# Side-chain changes in a minibinder against FlgN

The target was FlgN from Thermodesulfitimonas autotrophica, a member of a family of flagellar export chaperones. Its binding site lay mostly on helices, where nonpolar side chains mixed with polar and charged ones, and included a short stretch of loop.

Target sequence, possibly one domain of the protein: MERCTRLIGLLEEESAVLKEIITVAEEEIEAFVNGDHARILKAAARQEELSGLLVNLEKERQVLQQQLEEELHLPKNCRLSDLPGALPVEFRGPLAELSQRLQKYASVLLLFQARLYFLIERALTVEETVARLLSRARLKNDYAVAPREVGLVNQSV

Starting minibinder of 74 residues: MKRLKKRLAKLFKIVMDILESVDPDDILDVLREIVEDFKANGPDASELEEALDSGDIEAALEYLKEYFEKKAES

Backbone model:
Amino acid sequence: MERCTRLIGLLEEESAVLKEIITVAEEEIEAFVNGDHARILKAAARQEELSGLLVNLEKERQVLQQQLEEELHLPKNCRLSDLPGALPVEFRGPLAELSQRLQKYASVLLLFQARLYFLIERALTVEETVARLLSRARLKNDYAVAPREVGLVNQSV
Amino acid sequence: MKRLKKRLAKLFKIVMDILESVDPDDILDVLREIVEDFKANGPDASELEEALDSGDIEAALEYLKEYFEKKAES
């Protein structure tokens, strides 16, 4: 009974942290679209803080669920969707709803993480291309600025 | 930007752990969107798409886990 209540509380905390990470991921994606580097870094730092919270909550949930599985003589590492049938009736609905919520938030976050990876890779490619173009423009500009240097003025290298 | 990729890899691991603890059967639409993102951004999506076409959601999730772990090392 007490363990069931604590498990539900941990799952509610995990779902709340996941929802906040999704919000931060949306903010980071928007910052990439707008080229706002300061906001990208701020969102990334906030996501790292939230990930730390999530790691700790997940460790606590796993320990508590293992204790509950032992108490109820259940197989170890049951899925959350498989637990409700073994619990008192009042916990079955809340646990099933939280399991679906976690699946939903984790799935959405998986998509946003994939999109963030591609945005980061594109930004790195653009930075490399711009650096190469600026190096070439600098070489041509040096020739243009010094037209009196013999014979070299009229050639780009 | 390398630091940005590293922190995403840590989050992928946690997200995958959570997905393994719940029933993943309802995420096909999300995985199909990821396939479209792969195609739009250049990576070969054929292994991921084959897993989804056969209904093997766990194989698709394992492929994504391995893919992004490898990217974090680059």

All structures and binding outcomes described here were computed, not measured. Each candidate was made from the best design so far, called the template, and compared with it. Residues belong to the binder unless identified as the target's.

1. Mutating valine 22 to phenylalanine, glutamate 33 to aspartate, aspartate 37 to glutamate and lysine 71 to arginine made the modelled interaction much stronger. Val22 had touched only target Gln103, whereas the larger ring also reached target Leu80, Ser99 and Leu102. Asp33 gave up a salt bridge to target Arg115, but Glu37 kept its own and added packing against target Leu111 and Phe118. Arg71 settled against target Tyr117. Broader packing probably helped, although no mutation was tested alone. This candidate became the template.

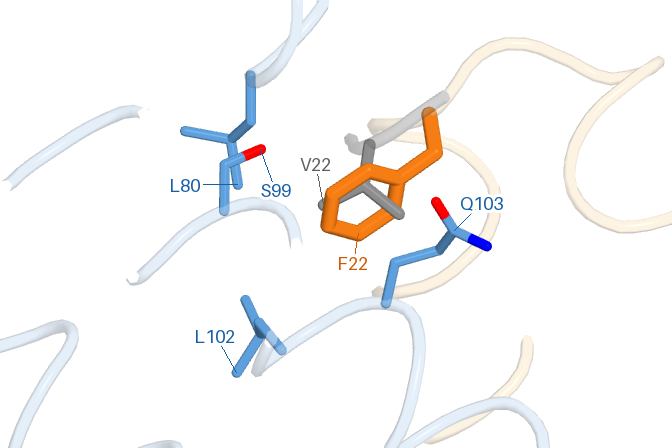
Valine 22 to phenylalanine, with the old side chain gray, the new one orange, and target Leu80, Ser99, Leu102 and Gln103 blue. In every panel, a dashed line is a polar contact in that particular model; some don't hold up in repeat predictions, and the text doesn't count them.

2. With methionine 1 changed to phenylalanine, phenylalanine 12 to arginine, valine 30 to glycine and phenylalanine 68 to histidine, the modelled interaction became much weaker. No reliable bound structure emerged. Phe12 had rested against target Leu110, Gln113 and Ala114, a largely nonpolar patch that may have suited a charge poorly, and glycine may have loosened the binder's second helix.

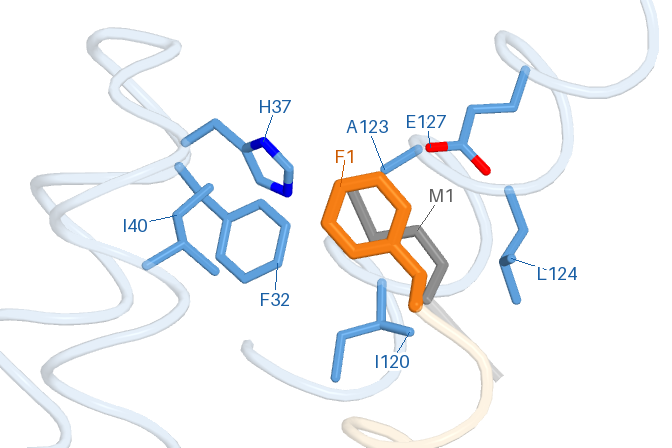
Methionine 1 to phenylalanine, with target Phe32, Ala123 and Leu124.

3. Changing leucine 8 to tyrosine, phenylalanine 12 to tyrosine, isoleucine 14 to lysine and isoleucine 34 to valine greatly weakened the modelled interaction. Tyr8 formed hydrogen bonds with target Glu28 and Gln47, while Arg7 lost its salt bridge to that glutamate. Lys14 retained target Leu54 but no longer touched target Val55 or Glu58. Tyr12 and Val34 kept their predecessors' partners. Crowding at position 8 or a charge beside the target's leucine could have contributed.

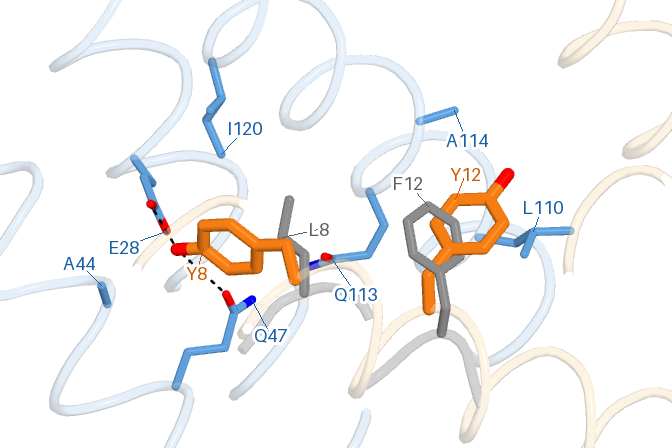
Leucine 8 and phenylalanine 12 to tyrosine, with target Glu28, Gln47, Leu110 and Gln113.

4. Lysine 5 to arginine, phenylalanine 12 to tyrosine, aspartate 26 to glutamate and phenylalanine 68 to methionine together gave a much weaker modelled interaction. Arg5 preserved the salt bridge to target Glu121 but lost target Ile120. Tyr12 exchanged packing on target Gln113 and Ala114 for a backbone hydrogen bond with the glutamine. Positions 26 and 68 kept their contacts. These modest shifts did not readily explain so large a loss.

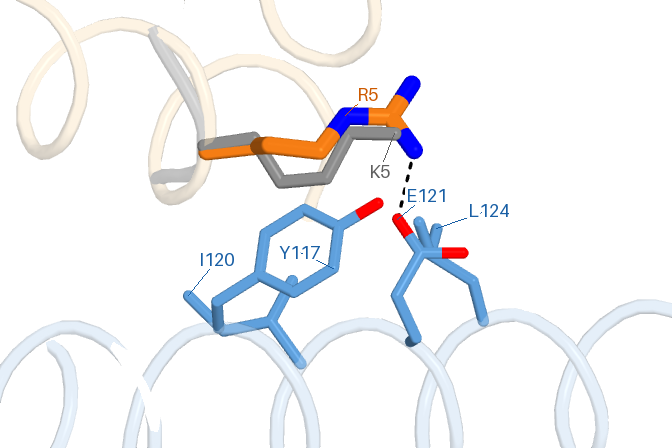
Lysine 5 to arginine, with target Tyr117, Ile120, Glu121 and Leu124.

5. When phenylalanine 22 was mutated to tyrosine and glutamate 37 to arginine, the modelled interaction grew weaker. Tyr22 gained a hydrogen bond to the backbone of target Ser99 but lost contact with target Leu102. Arg37 put a positive charge beside target Arg115, where glutamate had formed a salt bridge. Repulsion was a plausible cause, though it could not be separated from the altered ring packing.

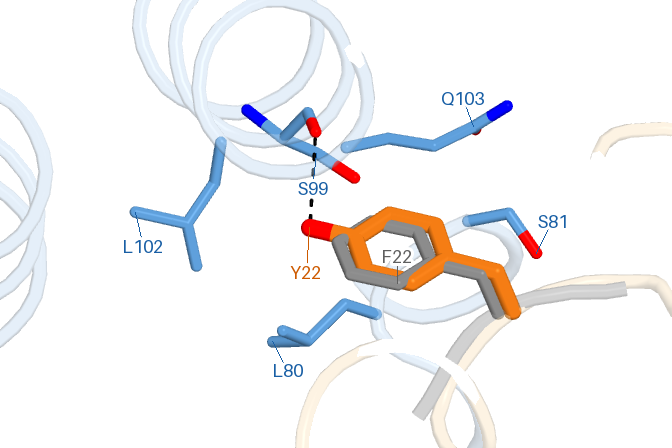
Phenylalanine 22 to tyrosine, with target Leu80, Ser99, Leu102 and Gln103.

6. The candidate carrying leucine 4 to glutamine, aspartate 23 to glutamate, isoleucine 34 to proline and glutamate 37 to valine had a far weaker modelled interaction. Gln4 still touched target Ile120, and Glu23 still paired with target Arg79, though close to the target's negative Asp82. Val37 could pack against target Arg115 but offered it no opposite charge. Pro34 contacted target Leu110 and Leu111, yet proline lacks the amide hydrogen used in helical bonding and may have destabilized the binder's second helix.

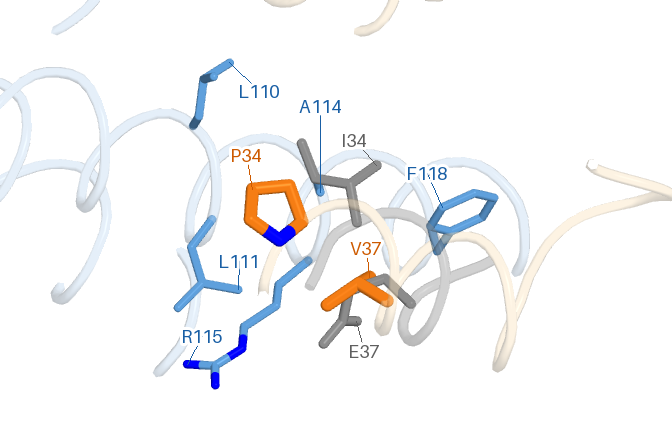
Glutamate 37 to valine and isoleucine 34 to proline, with target Leu110, Leu111, Arg115 and Phe118.

7. Mutating lysine 5 to arginine, phenylalanine 22 to leucine, aspartate 23 to glutamate and aspartate 33 to glutamate left the modelled interaction about the same. Leu22 reached all of phenylalanine's partners, suggesting that nonpolar bulk could serve there without a ring. Glu33 regained a salt bridge to target Arg115, while Glu23 approached the like charge of target Asp82. Gains and losses may have cancelled, and the template was retained.

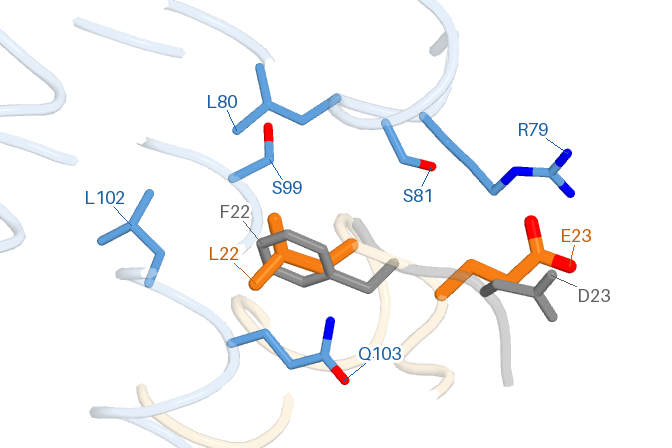
Phenylalanine 22 to leucine and aspartate 23 to glutamate, with target Arg79, Leu80, Leu102 and Gln103.

8. After arginine 7 was changed to asparagine and aspartate 23 to proline, the modelled interaction was essentially unchanged. The original residues' salt bridges, to target Glu28 and Arg79 respectively, disappeared. Instead, Pro23 rested on target Ser81, and target Glu48 made a hydrogen bond with Asn7 and a salt bridge with Arg3. The old charge pairs therefore seemed replaceable, but neither mutation was carried forward.

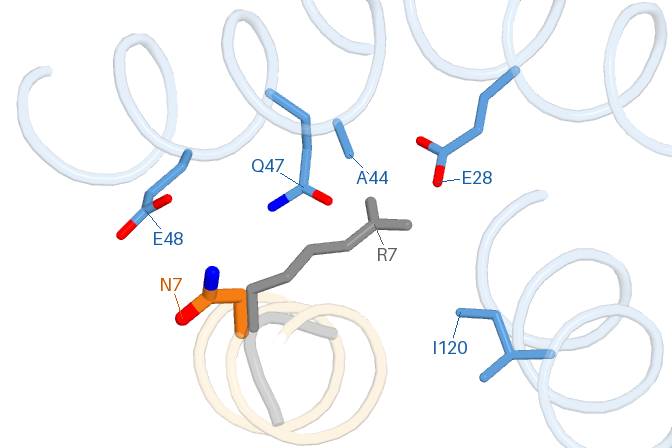
Arginine 7 to asparagine, with target Glu28, Ala44, Gln47 and Glu48.

9. Combining lysine 5 to tyrosine, leucine 11 to asparagine, valine 30 to glutamine and phenylalanine 68 to leucine weakened the modelled interaction sharply. Tyr5 could not keep the salt bridge to target Glu121. Asn11 made hydrogen bonds to target Gln47, Ser51 and Gln113 but surrendered leucine's packing on target Ile21 and Leu109. Positions 30 and 68 kept their partners. Polar groups must shed water to enter an interface, so the new bonds may not have repaid the losses.

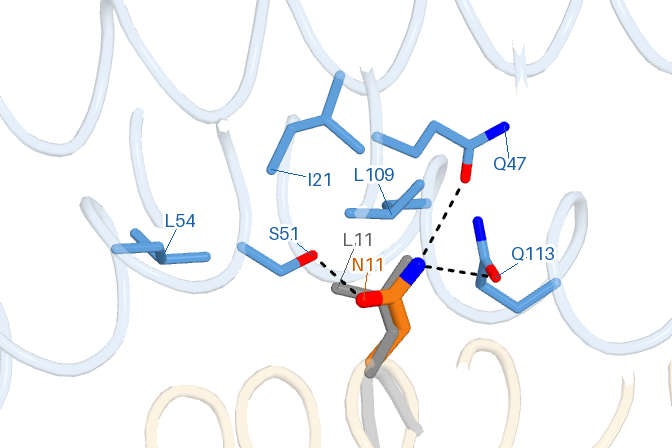
Leucine 11 to asparagine, with target Ile21, Gln47, Ser51, Leu109 and Gln113.

10. With leucine 8 mutated to asparagine and isoleucine 14 to leucine, the modelled interaction became stronger. Asn8 lost target Leu116, stayed against target Tyr117 and Ile120, and formed a hydrogen bond to the backbone of target Gln113. Leu14 preserved nonpolar packing on target Leu54 and Val55, while Arg7 switched its salt bridge from target Glu28 to target Glu48. A small amide with a backbone partner may have suited this spot, but either mutation could have been responsible. Both entered the template.

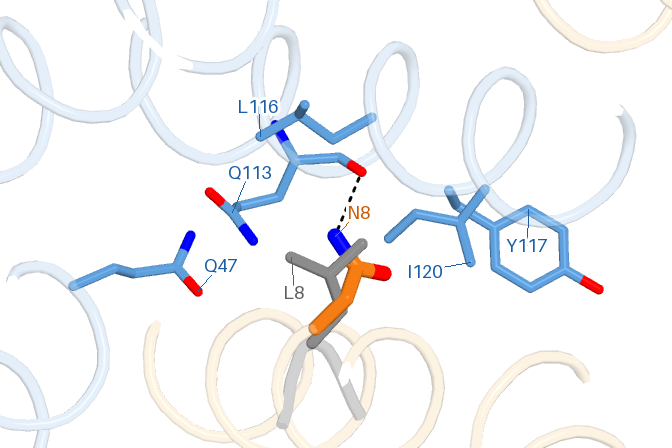
Leucine 8 to asparagine, with target Gln113, Leu116, Tyr117 and Ile120.

11. Methionine 1 to phenylalanine, asparagine 8 to glutamine, aspartate 23 to isoleucine and tyrosine 67 to arginine produced a much weaker modelled interaction. The binder could not be placed with confidence, leaving the cause uncertain. A rigid ring might have fitted poorly where flexible Met1 had met target Phe32 and Leu124, and the longer Gln8 might have missed the backbone of target Gln113.

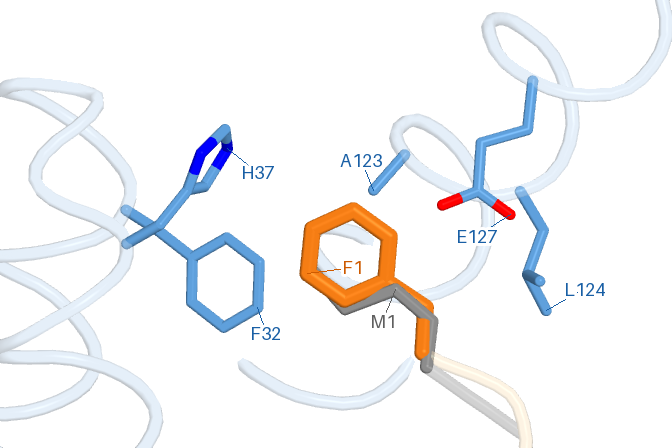
Methionine 1 to phenylalanine, with target Phe32, His37, Leu124 and Glu127.

12. Changing methionine 16 to phenylalanine, valine 30 to asparagine, phenylalanine 38 to glycine and tyrosine 67 to tryptophan made the modelled interaction far weaker. Phe16 remained on target Leu110, and Asn30 traded packing on target Ser107 for a hydrogen bond to target Gln103. Gly38 and Trp67 lost steady contact with target Phe118 and Tyr117, respectively. Reduced packing on these rings, along with a flexible glycine in a helix, offered a likely explanation.

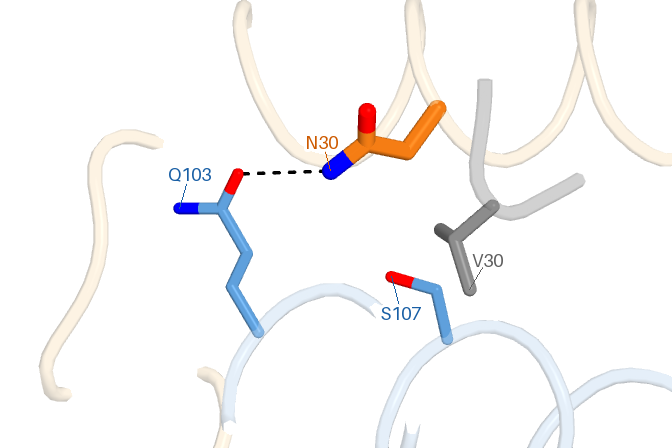
Valine 30 to asparagine, with target Gln103 and Ser107 and the old binder superimposed on the new pose.

13. When phenylalanine 12 was changed to leucine, isoleucine 18 to tryptophan, proline 24 to glutamine and aspartate 33 to isoleucine, the modelled interaction weakened. The smaller Leu12 lost target Leu110 and Ala114, Gln24 only grazed target Arg79, and Ile33 stayed on target Leu111. Trp18 left target Leu54 but reached target Glu14 and Leu18 and hydrogen-bonded to target Glu58. Its wider reach apparently did not offset the lost packing.

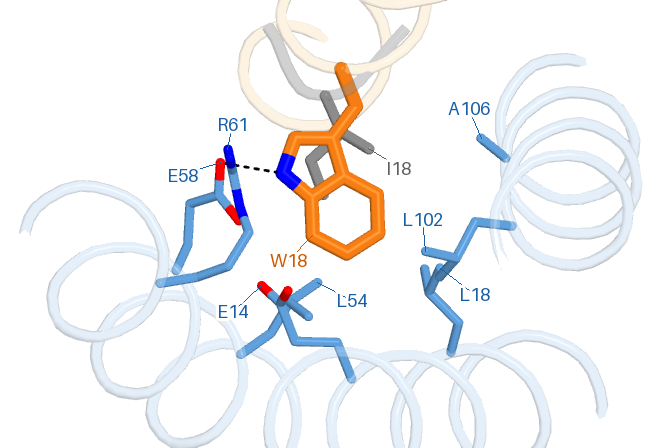
Isoleucine 18 to tryptophan, with target Glu14, Leu18, Leu54, Glu58 and Leu102.

14. The combination of leucine 11 to valine, leucine 14 to tyrosine, isoleucine 18 to asparagine and phenylalanine 38 to valine greatly weakened the modelled interaction. No dependable complex was predicted. In the template, Leu11, Leu14 and Ile18 had formed a nonpolar stripe along the first helix, the latter pair meeting target Leu54. Altering the stripe's shape and polarity together may have spoiled its fit.

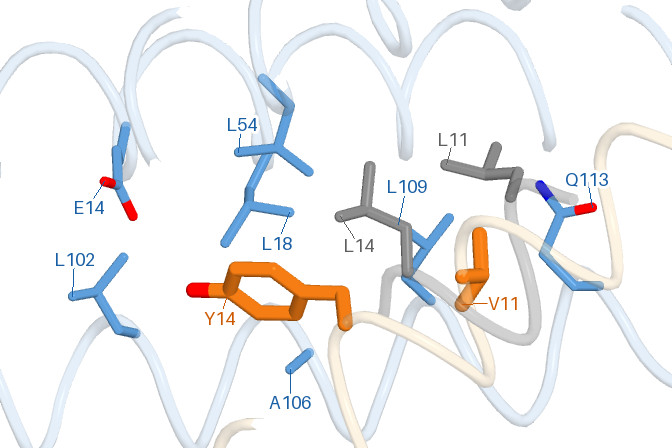
Leucine 11 to valine and leucine 14 to tyrosine, with target Leu54, Leu109 and Gln113.

15. Mutating leucine 4 to arginine, serine 21 to glutamine, aspartate 23 to lysine and phenylalanine 38 to isoleucine strengthened the modelled interaction. Arg4 kept leucine's contact with target Ile120 while adding a salt bridge to target Glu28 and a hydrogen bond to target Gln47. Gln21 lost serine's hydrogen bond to target Arg61 but extended the backbone pairing with target Leu80 to target Ser81. Lys23 merely brushed that loop, and Ile38 stayed against target Phe118. The added polar contacts plausibly helped, and all these mutations joined the template.

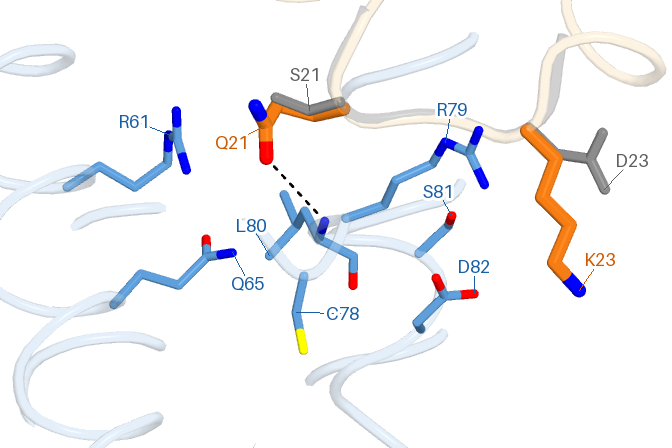
Serine 21 to glutamine and aspartate 23 to lysine, with target Arg61, Arg79, Leu80, Ser81 and Asp82.

16. With lysine 5 changed to methionine, phenylalanine 12 to isoleucine, glutamate 20 to lysine and aspartate 29 to glycine, the modelled interaction became weaker. Met5 kept lysine's partners, whereas Ile12 lost target Leu110 and gained target Tyr117. Positions 20 and 29 had little or no target contact before or after. Shifted packing at position 12 or a less stable second helix may have been the cost.

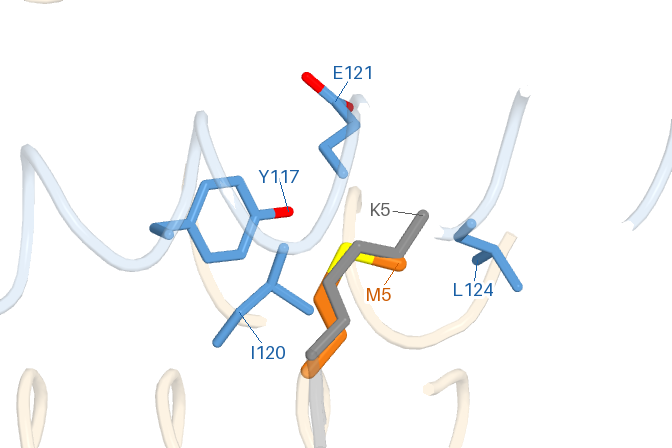
Lysine 5 to methionine, with target Tyr117, Ile120, Glu121 and Leu124.

The best design was candidate 15, which also carried the mutations of candidates 1 and 10. Its interface was confidently predicted, and its modelled interaction was much stronger than that of the starting design.

Final sequence: MKRRKKRNAKLFKLVMDILEQFKPDDILDVLRDIVEEIKANGPDASELEEALDSGDIEAALEYLKEYFEKRAES

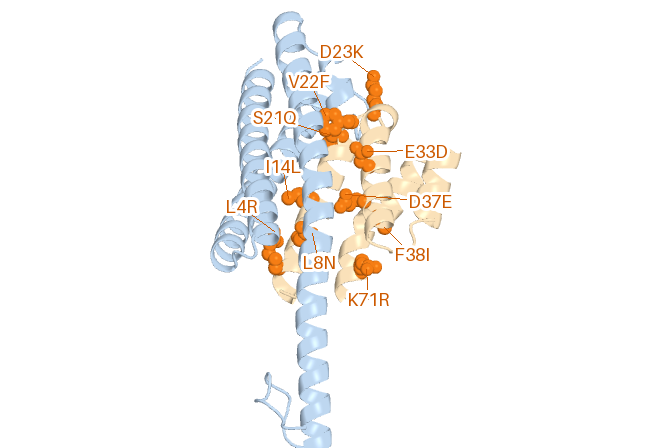
The final complex, with the target pale blue, the binder pale orange and side chains that differ from the start as orange spheres.

Because mutations always came in groups, the preferences at individual positions remained inferences. The predictions favored a nonpolar face on the binder's first helix: Leu11 and Phe12 near target Gln113, Leu14 and Ile18 on target Leu54, and Val15 and Leu19 on target Ala106 and Leu110. Beyond it, they favored phenylalanine or leucine at position 22 near target Leu102, Val30 and Ile34 along the second helix, and phenylalanine or isoleucine at position 38 against target Phe118.

Polar residues were favored where they had suitable partners: Arg4 with target Glu28, Asn8 with the backbone of target Gln113, Gln21 with the target loop at Leu80 and Ser81, and Glu37 with target Arg115. Positions 7 and 23 appeared more tolerant. The predictions disfavored candidates that replaced Phe12, put phenylalanine at position 1, made positions 11, 14, 18 or 30 polar, removed the negative charge at position 37, or introduced glycine or proline within the second helix.